Target, a helix-turn-helix domain-containing protein from Mycobacteriales: MSHTVLPVADDRDLLAALRAVLAGQEQVSISTPEESVPLPDSVRRLLVDAVTALDQGQAVTVEPHRTVLTTQEAAELLGITRPTLVRLLEAGKIPYTSPGRHRRVELADVLEFQRRERARRGQVFEEMAHEETPDPGDATDGFVSRPADPG

Starting minibinder: VDPDDRIRPLYIDIDVPTLSQAQAERLAARAYRFLTRALHAIDPNFRFAIQIVRDPRGLPILRFAHIGSAEQQALLRAALDGFEADWRRRRQ

Predicted structure:
Amino acid sequence: MSHTVLPVADDRDLLAALRAVLAGQEQVSISTPEESVPLPDSVRRLLVDAVTALDQGQAVTVEPHRTVLTTQEAAELLGITRPTLVRLLEAGKIPYTSPGRHRRVELADVLEFQRRERARRGQVFEEMAHEETPDPGDATDGFVSRPADPG
Amino acid sequence: VDPDDRIRPLYIDIDVPTLSQAQAERLAARAYRFLTRALHAIDPNFRFAIQIVRDPRGLPILRFAHIGSAEQQALLRAALDGFEADWRRRRQ
């Protein structure tokens, strides 16, 4: 069920071309001599993400998930602690149900929350960048794009 | 090891599709200074990086990366919220 695909350096030109085709069009088909089948949008986007990661030299693991998650599984997917996830549920930020004594969260609702947060914060950041007033400290402390020193 | 406490690479990605490379770099530099001050007030050894990556269509993403626990990720998220709040206050 779960398996990992490793990047192959010799495939980089093909991966880049495949990424361009998959990402540049909303509708893509897979063809054989016998038939042509359009890709569902969800599959196209999955392939775009996988091909992009491989092109960047990253490994890709395919791991099917249930569509209904425990709070621990939802927290792991979001990269937060379980108590933090529970606070988001109780604040009404992510829908949940409580069959029996355990909270359950739909995968789709977790992913929608994630998408909304990326977009919401992005809009604020874009406003900052477009309305930015020069700050003398910013000008003198110029940033070099590199990781923080490990120490 | 408790799964909630495990050390792993963690990301917060922020979609900024309207920014040029230069705009993204300047914003990243400003964010880095603010977050470094805010996080180092809590943990002087907190380490993170800001990367500018591209989505499949070539549009920019600011990636805030660190190696740490989910609790440290929560600190980074809170510092980002503080960065936004500071900007809003300065506009008033």
């Amino acid at each position: 069920m779960s398996h990992t695909v490793l990047p192959v350096a010799d495939d980089r030109d093909l991966l880049a071309a495949l990424r361009a085709v998959l990402a540049g069009q909303e509708q893509v088909s897979i063809s054989t001599p016998e038939e042509s089948v359009p890709l569902p949008d969800s599959v196209r986007r999955l392939l775009v993400d996988a091909v992009t990661a491989l092109d960047q030299g990253q490994a890709v693991t395919v791991e099917p998930h249930r569509t209904v998650l425990t709070t621990q599984e939802a927290a792991e997917l979001l990269g937060i602690t379980r108590p933090t996830l529970v606070r988001l549920l109780e604040a009404g930020k992510i829908p949940y149900t409580s069959p029996g004594r355990h909270r359950r969260v739909e995968l789709a609702d977790v992913l929608e929350f994630q998408r909304r947060e990326r977009a919401r914060r992005g809009q604020v950041f874009e406003e900052m960048a477009h309305e930015e007033t020069p700050d003398p400290g910013d000008a003198t402390d110029g940033f070099v794009s590199r990781p923080a020193d490990p120490g | 090891v408790d799964p909630d406490d495990r050390i792993r690479p963690l990301y917060i990605d922020i979609d900024v599709p309207t920014l040029s490379q230069a705009q993204a770099e300047r914003l990243a530099a400003r964010a880095y200074r603010f977050l470094t001050r805010a996080l180092h007030a809590i943990d002087p050894n907190f380490r993170f990086a800001i990367q500018i990556v591209r989505d499949p269509r070539g549009l920019p993403i600011l990636r805030f990366a660190h190696i740490g626990s989910a609790e440290q990720q929560a600190l980074l998220r809170a510092a980002l919220d503080g960065f936004e709040a500071d900007w809003r206050r300065r506009r008033q």

All structures and effects on binding described here are computer predictions, not measurements.

The starting design serves as the first reference. The mutation p.Asp15Gln changes a residue in the binder's first strand that lies against target Arg118 and forms a salt bridge with it. Predicted binding is weaker, and Asp15 stays. Gln15 only grazes target Gly122. A neutral amide cannot replace the charge pairing with arginine, which probably explains the loss.

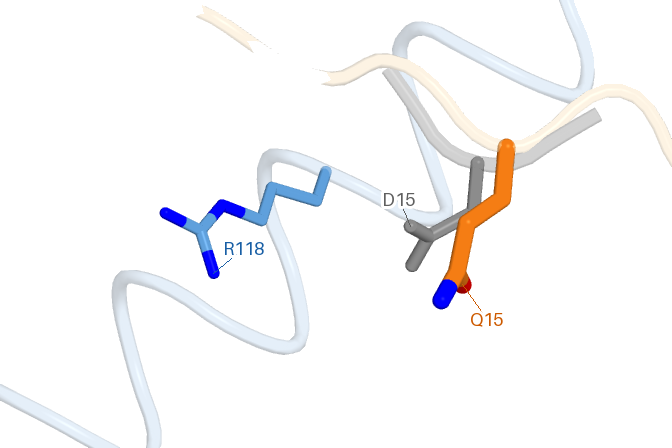
Binder p.Asp15Gln beside target Arg118, with the old side chain in gray, the new one in orange and the target in blue. Only one of the repeated predictions is pictured each time, with dashes for its possible hydrogen bonds; the text counts only contacts that most of the models share.

In the same strand, p.Ile14Ala shortens a side chain that rests on target Arg121 and Phe125. This mutant is expected to be a much stronger binder and becomes the reference. Ala14 still touches both residues. Near the binder's N-terminus, Pro3 now meets target Gln72, while Asp4 contacts target Thr81 and hydrogen bonds to the backbone of Arg82. Isoleucine may be too bulky here, with a methyl group letting the binder settle against a wider stretch of the target.

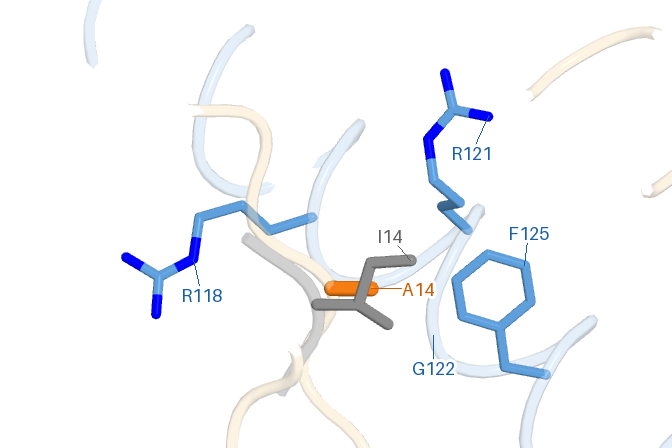
Binder p.Ile14Ala with target Arg118, Arg121, Gly122 and Phe125.

The next mutant combines p.Leu27Val and p.Val53His. Leu27, in the binder's first helix, contacts target Phe125 and Met128, while Val53, in its second strand, has no lasting target contact. The pair is predicted to be tolerated, without a gain, and is not kept. Val27 retains both contacts and adds target Ala129, and His53 finds no partner. Elsewhere, binder Asp81 and Glu84 lose their salt bridges to target Arg121, but binder Asp13 hydrogen bonds to it and binder Arg88 pairs with target Glu127. These changes may roughly cancel.

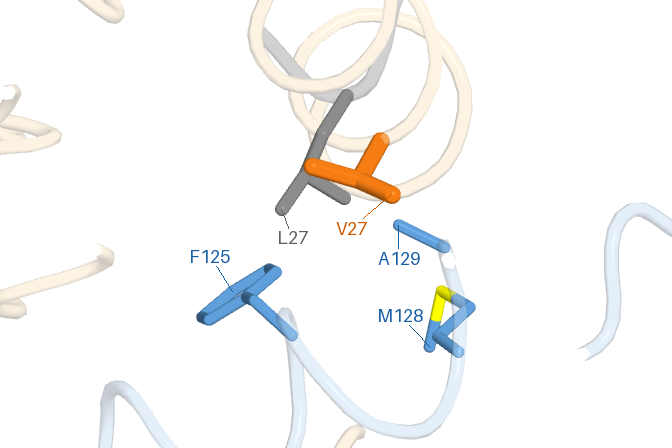
Binder p.Leu27Val with target Phe125, Met128 and Ala129.

In the binder's second helix, p.Arg88Lys replaces a residue with no consistent target contact in the reference. Predicted binding is about the same, so Arg88 remains. Lys88 touches target Val124 but also sits near the positive charge of target Arg120. Exchanging one basic residue for another presumably changes too little to matter.

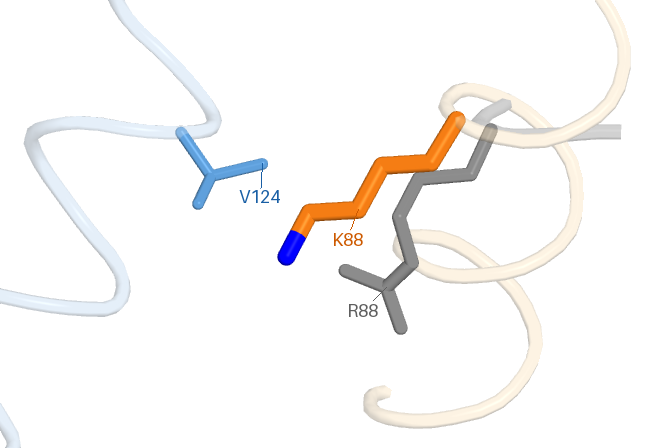
Binder p.Arg88Lys next to target Val124.

The mutation p.Thr18Asp falls in a binder loop. Thr18 lies against target Glu126, hydrogen bonds to it through both backbone and side chain, and also bonds to target His130. The change is expected to neither help nor hurt, and the reference stands. Asp18 keeps the backbone bond and the packing, but loses the side-chain bonds and brings a negative charge close to Glu126. Binder Pro17 also loses touch with that glutamate. The backbone bond may be what counts most at this position.

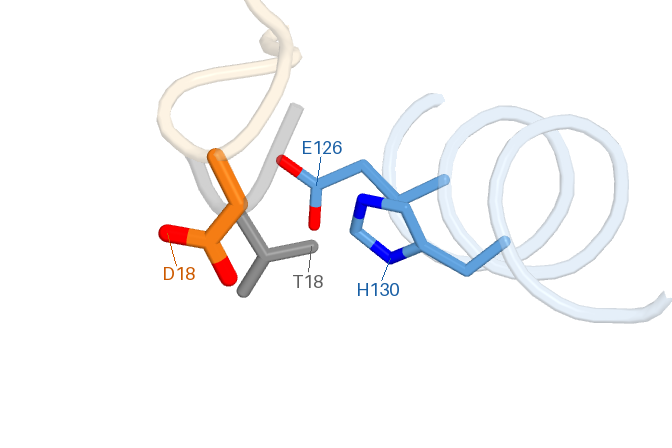
Binder p.Thr18Asp with target Glu126 and His130.

In the binder's third strand, p.Phe64Val removes an aromatic ring that meets target Phe125. The mutation is predicted to be damaging and is dropped. Val64 makes no stable contact with the target, and binder Pro3 and Asp4 lose contacts with target Gln72 and Thr81, although binder Arg77 gains a hydrogen bond to the backbone of target Gly79. Valine is probably too short to complete the hydrophobic pocket around Phe125.

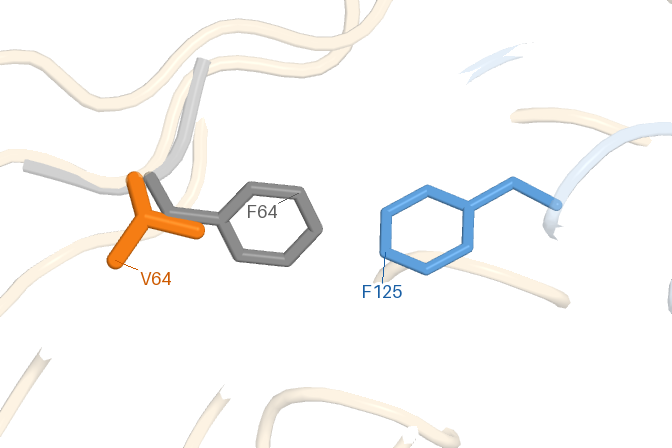
Binder p.Phe64Val facing target Phe125.

With p.Leu27Tyr, an aromatic side chain takes the place of the binder leucine that sits against target Phe125 and Met128. Predicted binding is far weaker, so Leu27 is retained. The mutant cannot be placed reliably on the target, leaving its contacts unknown. Since the mutant carrying valine here is tolerated, a plausible reading is that the site accepts a modest aliphatic group but has no room for a large ring with a polar tip.

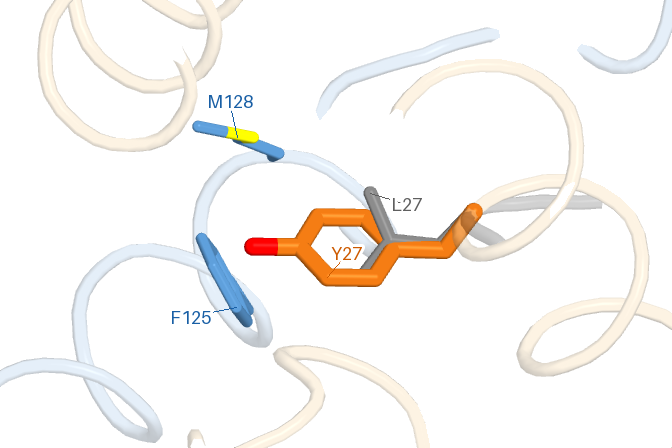
Binder p.Leu27Tyr laid onto the reference pose, with target Phe125 and Met128.

The mutation p.Phe48His alters a binder loop residue that makes no regular contact with the target. It is expected to hurt badly and is not carried forward. No dependable bound arrangement emerges, so contacts do not explain the result. Phe48 may support the binder's own fold, a job the smaller, more polar histidine could do poorly.

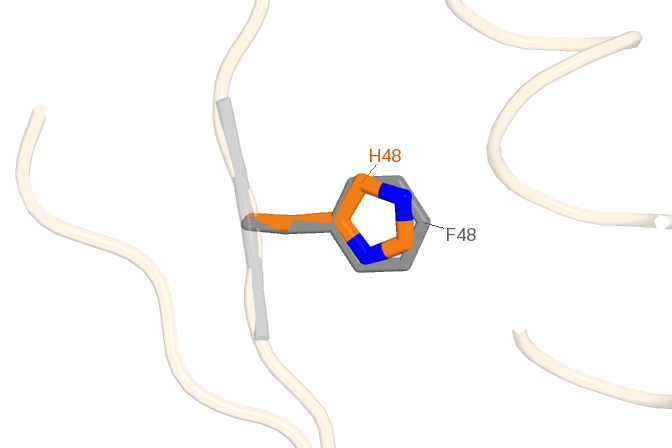
Binder p.Phe48His laid onto the reference pose, with no target residue near enough to draw.

In the binder's first helix, p.Ala28Phe enlarges a residue that has no steady partner on the target. The mutant is expected to be a weaker binder, and the reference is unchanged. Phe28 reaches Val144 and Ser145 near the target's C-terminus. However, binder Asp4 lets go of target Thr81 and Arg82, and binder Ala70 leaves target Ile80. The new contacts seem to come at the cost of more useful ones.

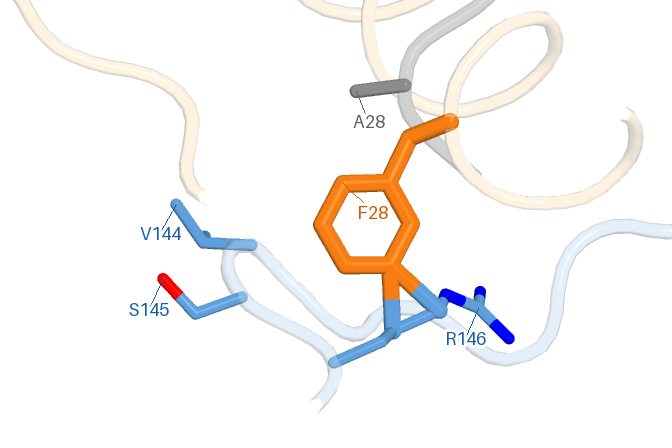
Binder p.Ala28Phe with target Val144, Ser145 and Arg146.

The charge reversal p.Arg8Glu affects a residue in the binder's first strand that hydrogen bonds to the backbone of target Glu76. Predicted binding is weaker, and Arg8 is kept. Glu8 has no persistent target contact, and binder Pro3 and Asp4 lose interactions with target Gln72 and Thr81. Glutamate cannot donate a hydrogen bond to a backbone carbonyl and may be repelled by Glu76, which could loosen this whole end of the binder.

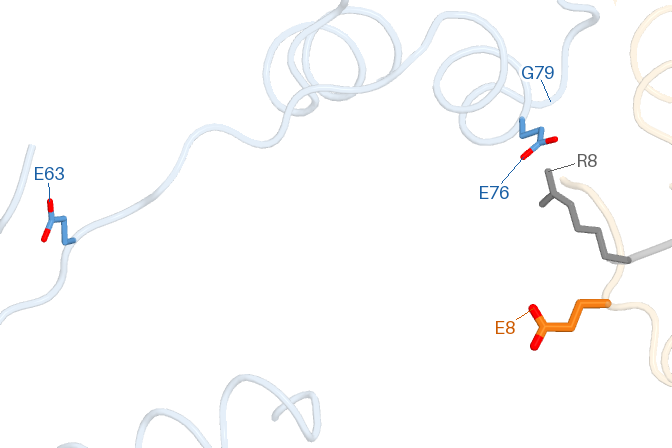
Binder p.Arg8Glu with target Glu63, Glu76 and Gly79.

In the binder's second helix, p.Glu71Arg reverses the charge of a residue that only brushes target Thr81. The mutation is predicted to be advantageous and joins p.Ile14Ala in the reference. Arg71 makes the same glancing contact, so the contacts offer no explanation. A longer-range electrostatic effect or a change within the binder's helix is possible.

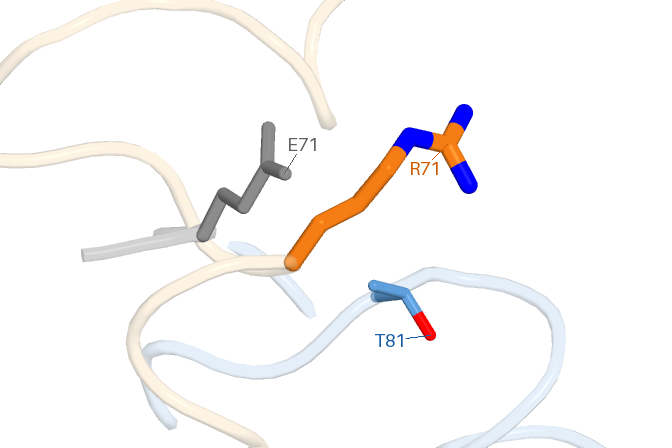
Binder p.Glu71Arg near target Thr81.

Another mutant carries p.Ala14Asp and p.Arg91Asn. Binder Ala14 fits against target Arg121 and Phe125, while Arg91, late in the binder's second helix, forms salt bridges with target Glu127 and Glu131. The combination is predicted to be severely damaging and is discarded. It yields no trustworthy model of the complex. Burying a charge beside Phe125 and giving up the salt bridges could each be costly, and their effects cannot be separated.

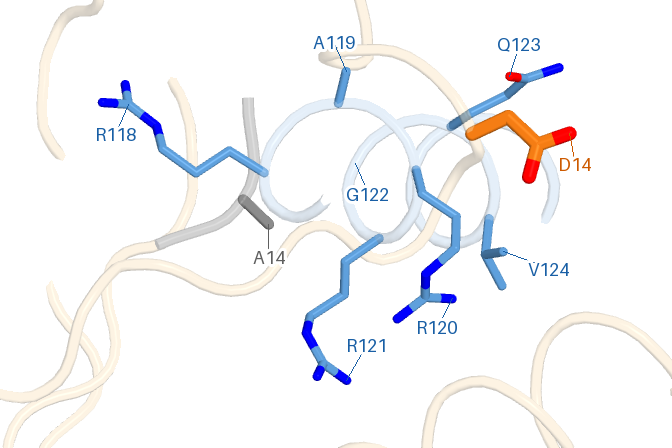
Binder p.Ala14Asp laid onto the reference pose, along target residues Arg118 to Val124.

The mutations p.Tyr32Gln and p.Arg77Asn change one residue in each binder helix. Tyr32 has no stable target contact in the reference, and Arg77 lies close to target Arg121, which shares its positive charge. Predicted binding is essentially unchanged, and the pair is not adopted. Gln32 also lacks a partner, whereas Asn77 hydrogen bonds to Arg121. The binder shifts, bringing its Glu84 onto target Met128 and taking its Ile12 off Arg121. Any benefit from easing the repulsion may be offset by the shift or by the loss of tyrosine.

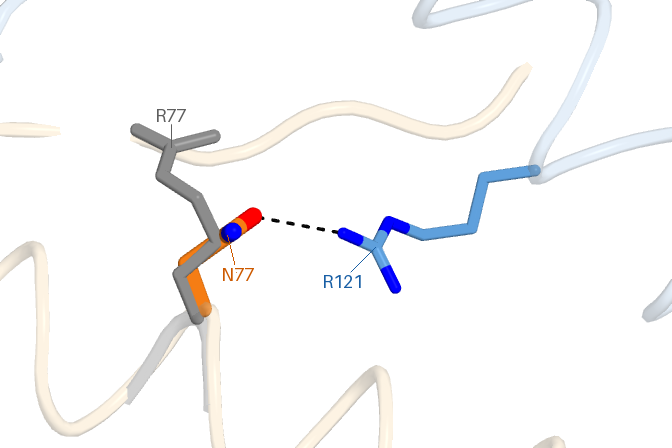
Binder p.Arg77Asn with target Arg121, the old binder laid onto the new pose.

A further mutant pairs p.Leu10Arg with p.Arg30Pro. Leu10, in the binder's first strand, scarcely reaches target Gly79, and Arg30, in its first helix, forms a salt bridge with target Glu132. This is expected to be a much weaker binder, and neither mutation is kept. Its position on the target is too uncertain to assign contacts. Proline cannot make the salt bridge and tends to break helices, though the new charge at position 10 could also contribute.

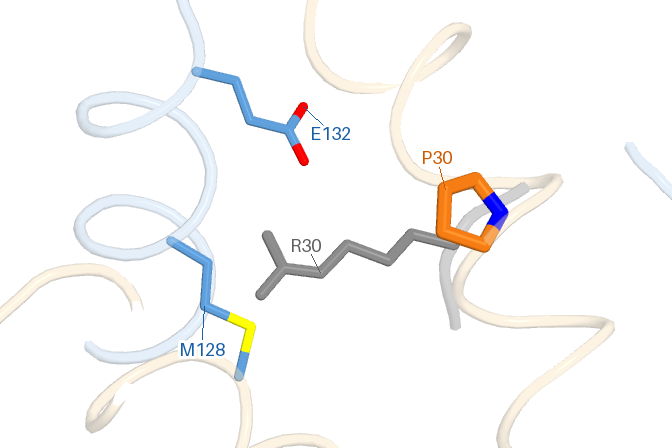
Binder p.Arg30Pro laid onto the reference pose, with target Met128 and Glu132.

Two binder loop residues change in the mutant with p.Asp4Ala and p.Phe48Glu. Asp4 touches target Thr81 and hydrogen bonds to the backbone of target Arg82, while Phe48 has no settled contact across the interface. Predicted binding is far weaker, so the reference holds. The modelled complex is too unreliable to interpret. Both mutants with a polar residue at position 48 fare very poorly, consistent with a structural role for phenylalanine, but removing the Asp4 side chain may add to this loss.

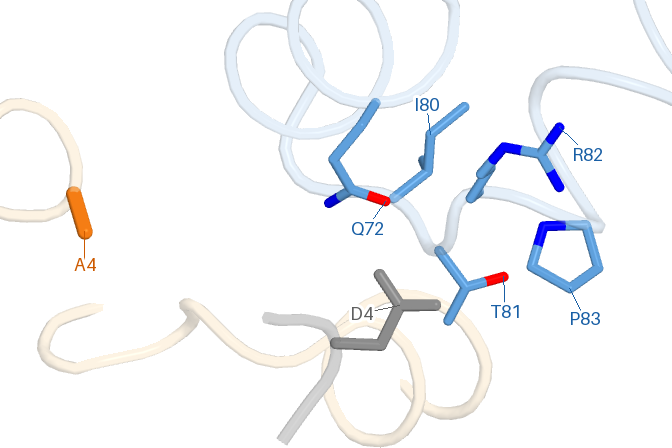
Binder p.Asp4Ala laid onto the reference pose, with target Gln72 and Ile80 to Pro83.

In the binder's second helix, p.Ala74Asp puts a carboxylate where alanine makes no sustained target contact. The mutation is predicted to be tolerated but no more, and the reference keeps Ala74. Asp74 hydrogen bonds to target Thr81 and Thr84. The binder shifts so that its Arg71 rests on Thr81 and its Gln73 on target Gly79, while its Ile12 leaves target Arg121. The new bonds may only just repay the cost of stripping water from a charged group.

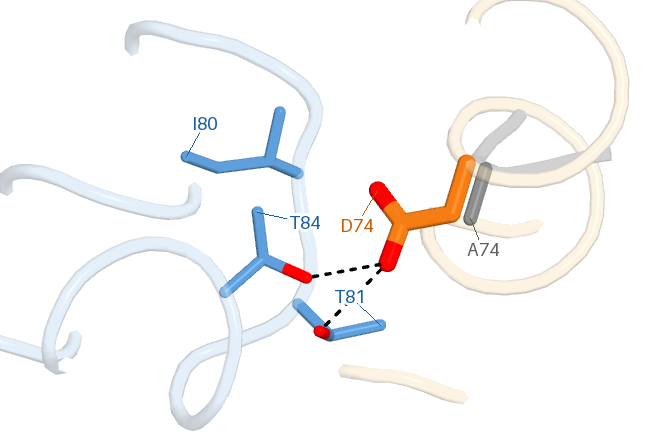
Binder p.Ala74Asp with target Ile80, Thr81 and Thr84, the old binder laid onto the new pose.

The next mutant brings p.Ala74Asp and p.Arg77Asn together. In the reference, binder Ala74 lacks a target partner and binder Arg77 sits near the like charge of target Arg121. Predicted binding is stronger, and both mutations enter the reference. Asp74 lies against target Thr81 and Thr84, hydrogen bonding to both side chains and to the backbone of Thr81. Asn77 hydrogen bonds to Arg121. Neither mutation gives a gain in its earlier setting, which suggests that they cooperate: about one helical turn from Asp74, replacing a long, repelled arginine may let the carboxylate seat more fully.

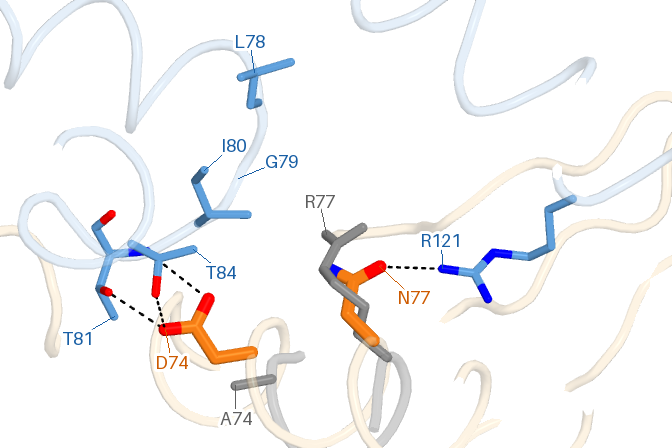
Binder p.Ala74Asp and p.Arg77Asn with target Leu78 to Thr81, Thr84 and Arg121.

The best design overall carries p.Ile14Ala, p.Glu71Arg, p.Ala74Asp and p.Arg77Asn. It is expected to be a much stronger binder than the starting design, and its interface is modelled with confidence.

Final sequence: VDPDDRIRPLYIDADVPTLSQAQAERLAARAYRFLTRALHAIDPNFRFAIQIVRDPRGLPILRFAHIGSARQQDLLNAALDGFEADWRRRRQ

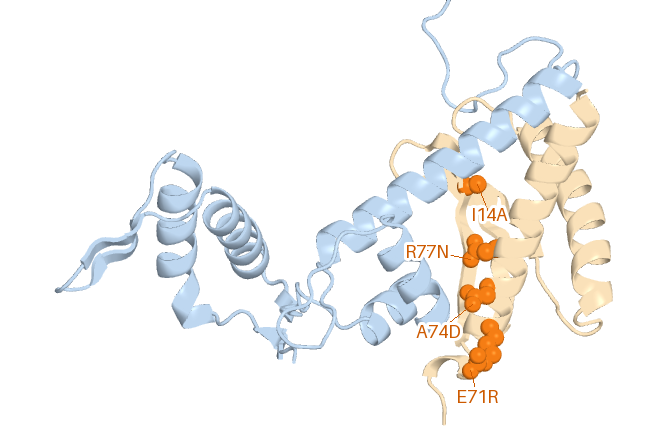
The final complex, with the target in pale blue, the binder in pale orange and the side chains that differ from the start as orange spheres.

Against this target, the predictions favor a hydrophobic cradle around the helix bearing Val124, Phe125 and Met128. The binder builds it from a small residue at position 14, a modest aliphatic one at 27 and an aromatic ring at 64, alongside Leu62, Phe83 and Trp87. Complementary charges surround the cradle. Binder Asp15 pairs with target Arg118, the salt bridge best supported by a single mutation. Binder Asp81 and Glu84 meet target Arg121, and binder Arg30 and Arg91 meet target Glu132 and Glu131, respectively. Binder position 18 bonds through its backbone to target Glu126 and accepts threonine or aspartate.

At the second target patch, from Gln72 to Thr84, the predictions favor hydrogen bonding: binder Asp4 and Arg8 to the target backbone, and binder Asp74 to the two threonines, accompanied by a neutral Asn77 facing target Arg121. They also prefer arginine to glutamate at binder position 71, for no evident contact reason. In the binder, they argue against bulky residues at 14 and 28, tyrosine at 27, a short side chain at 64, an acid at 8 and loss of the acid at 15. Polar replacements for Phe48 are disfavored even though it has no regular target contact. A charge at 14 and proline in the first helix also look risky, although each appears only together with another mutation.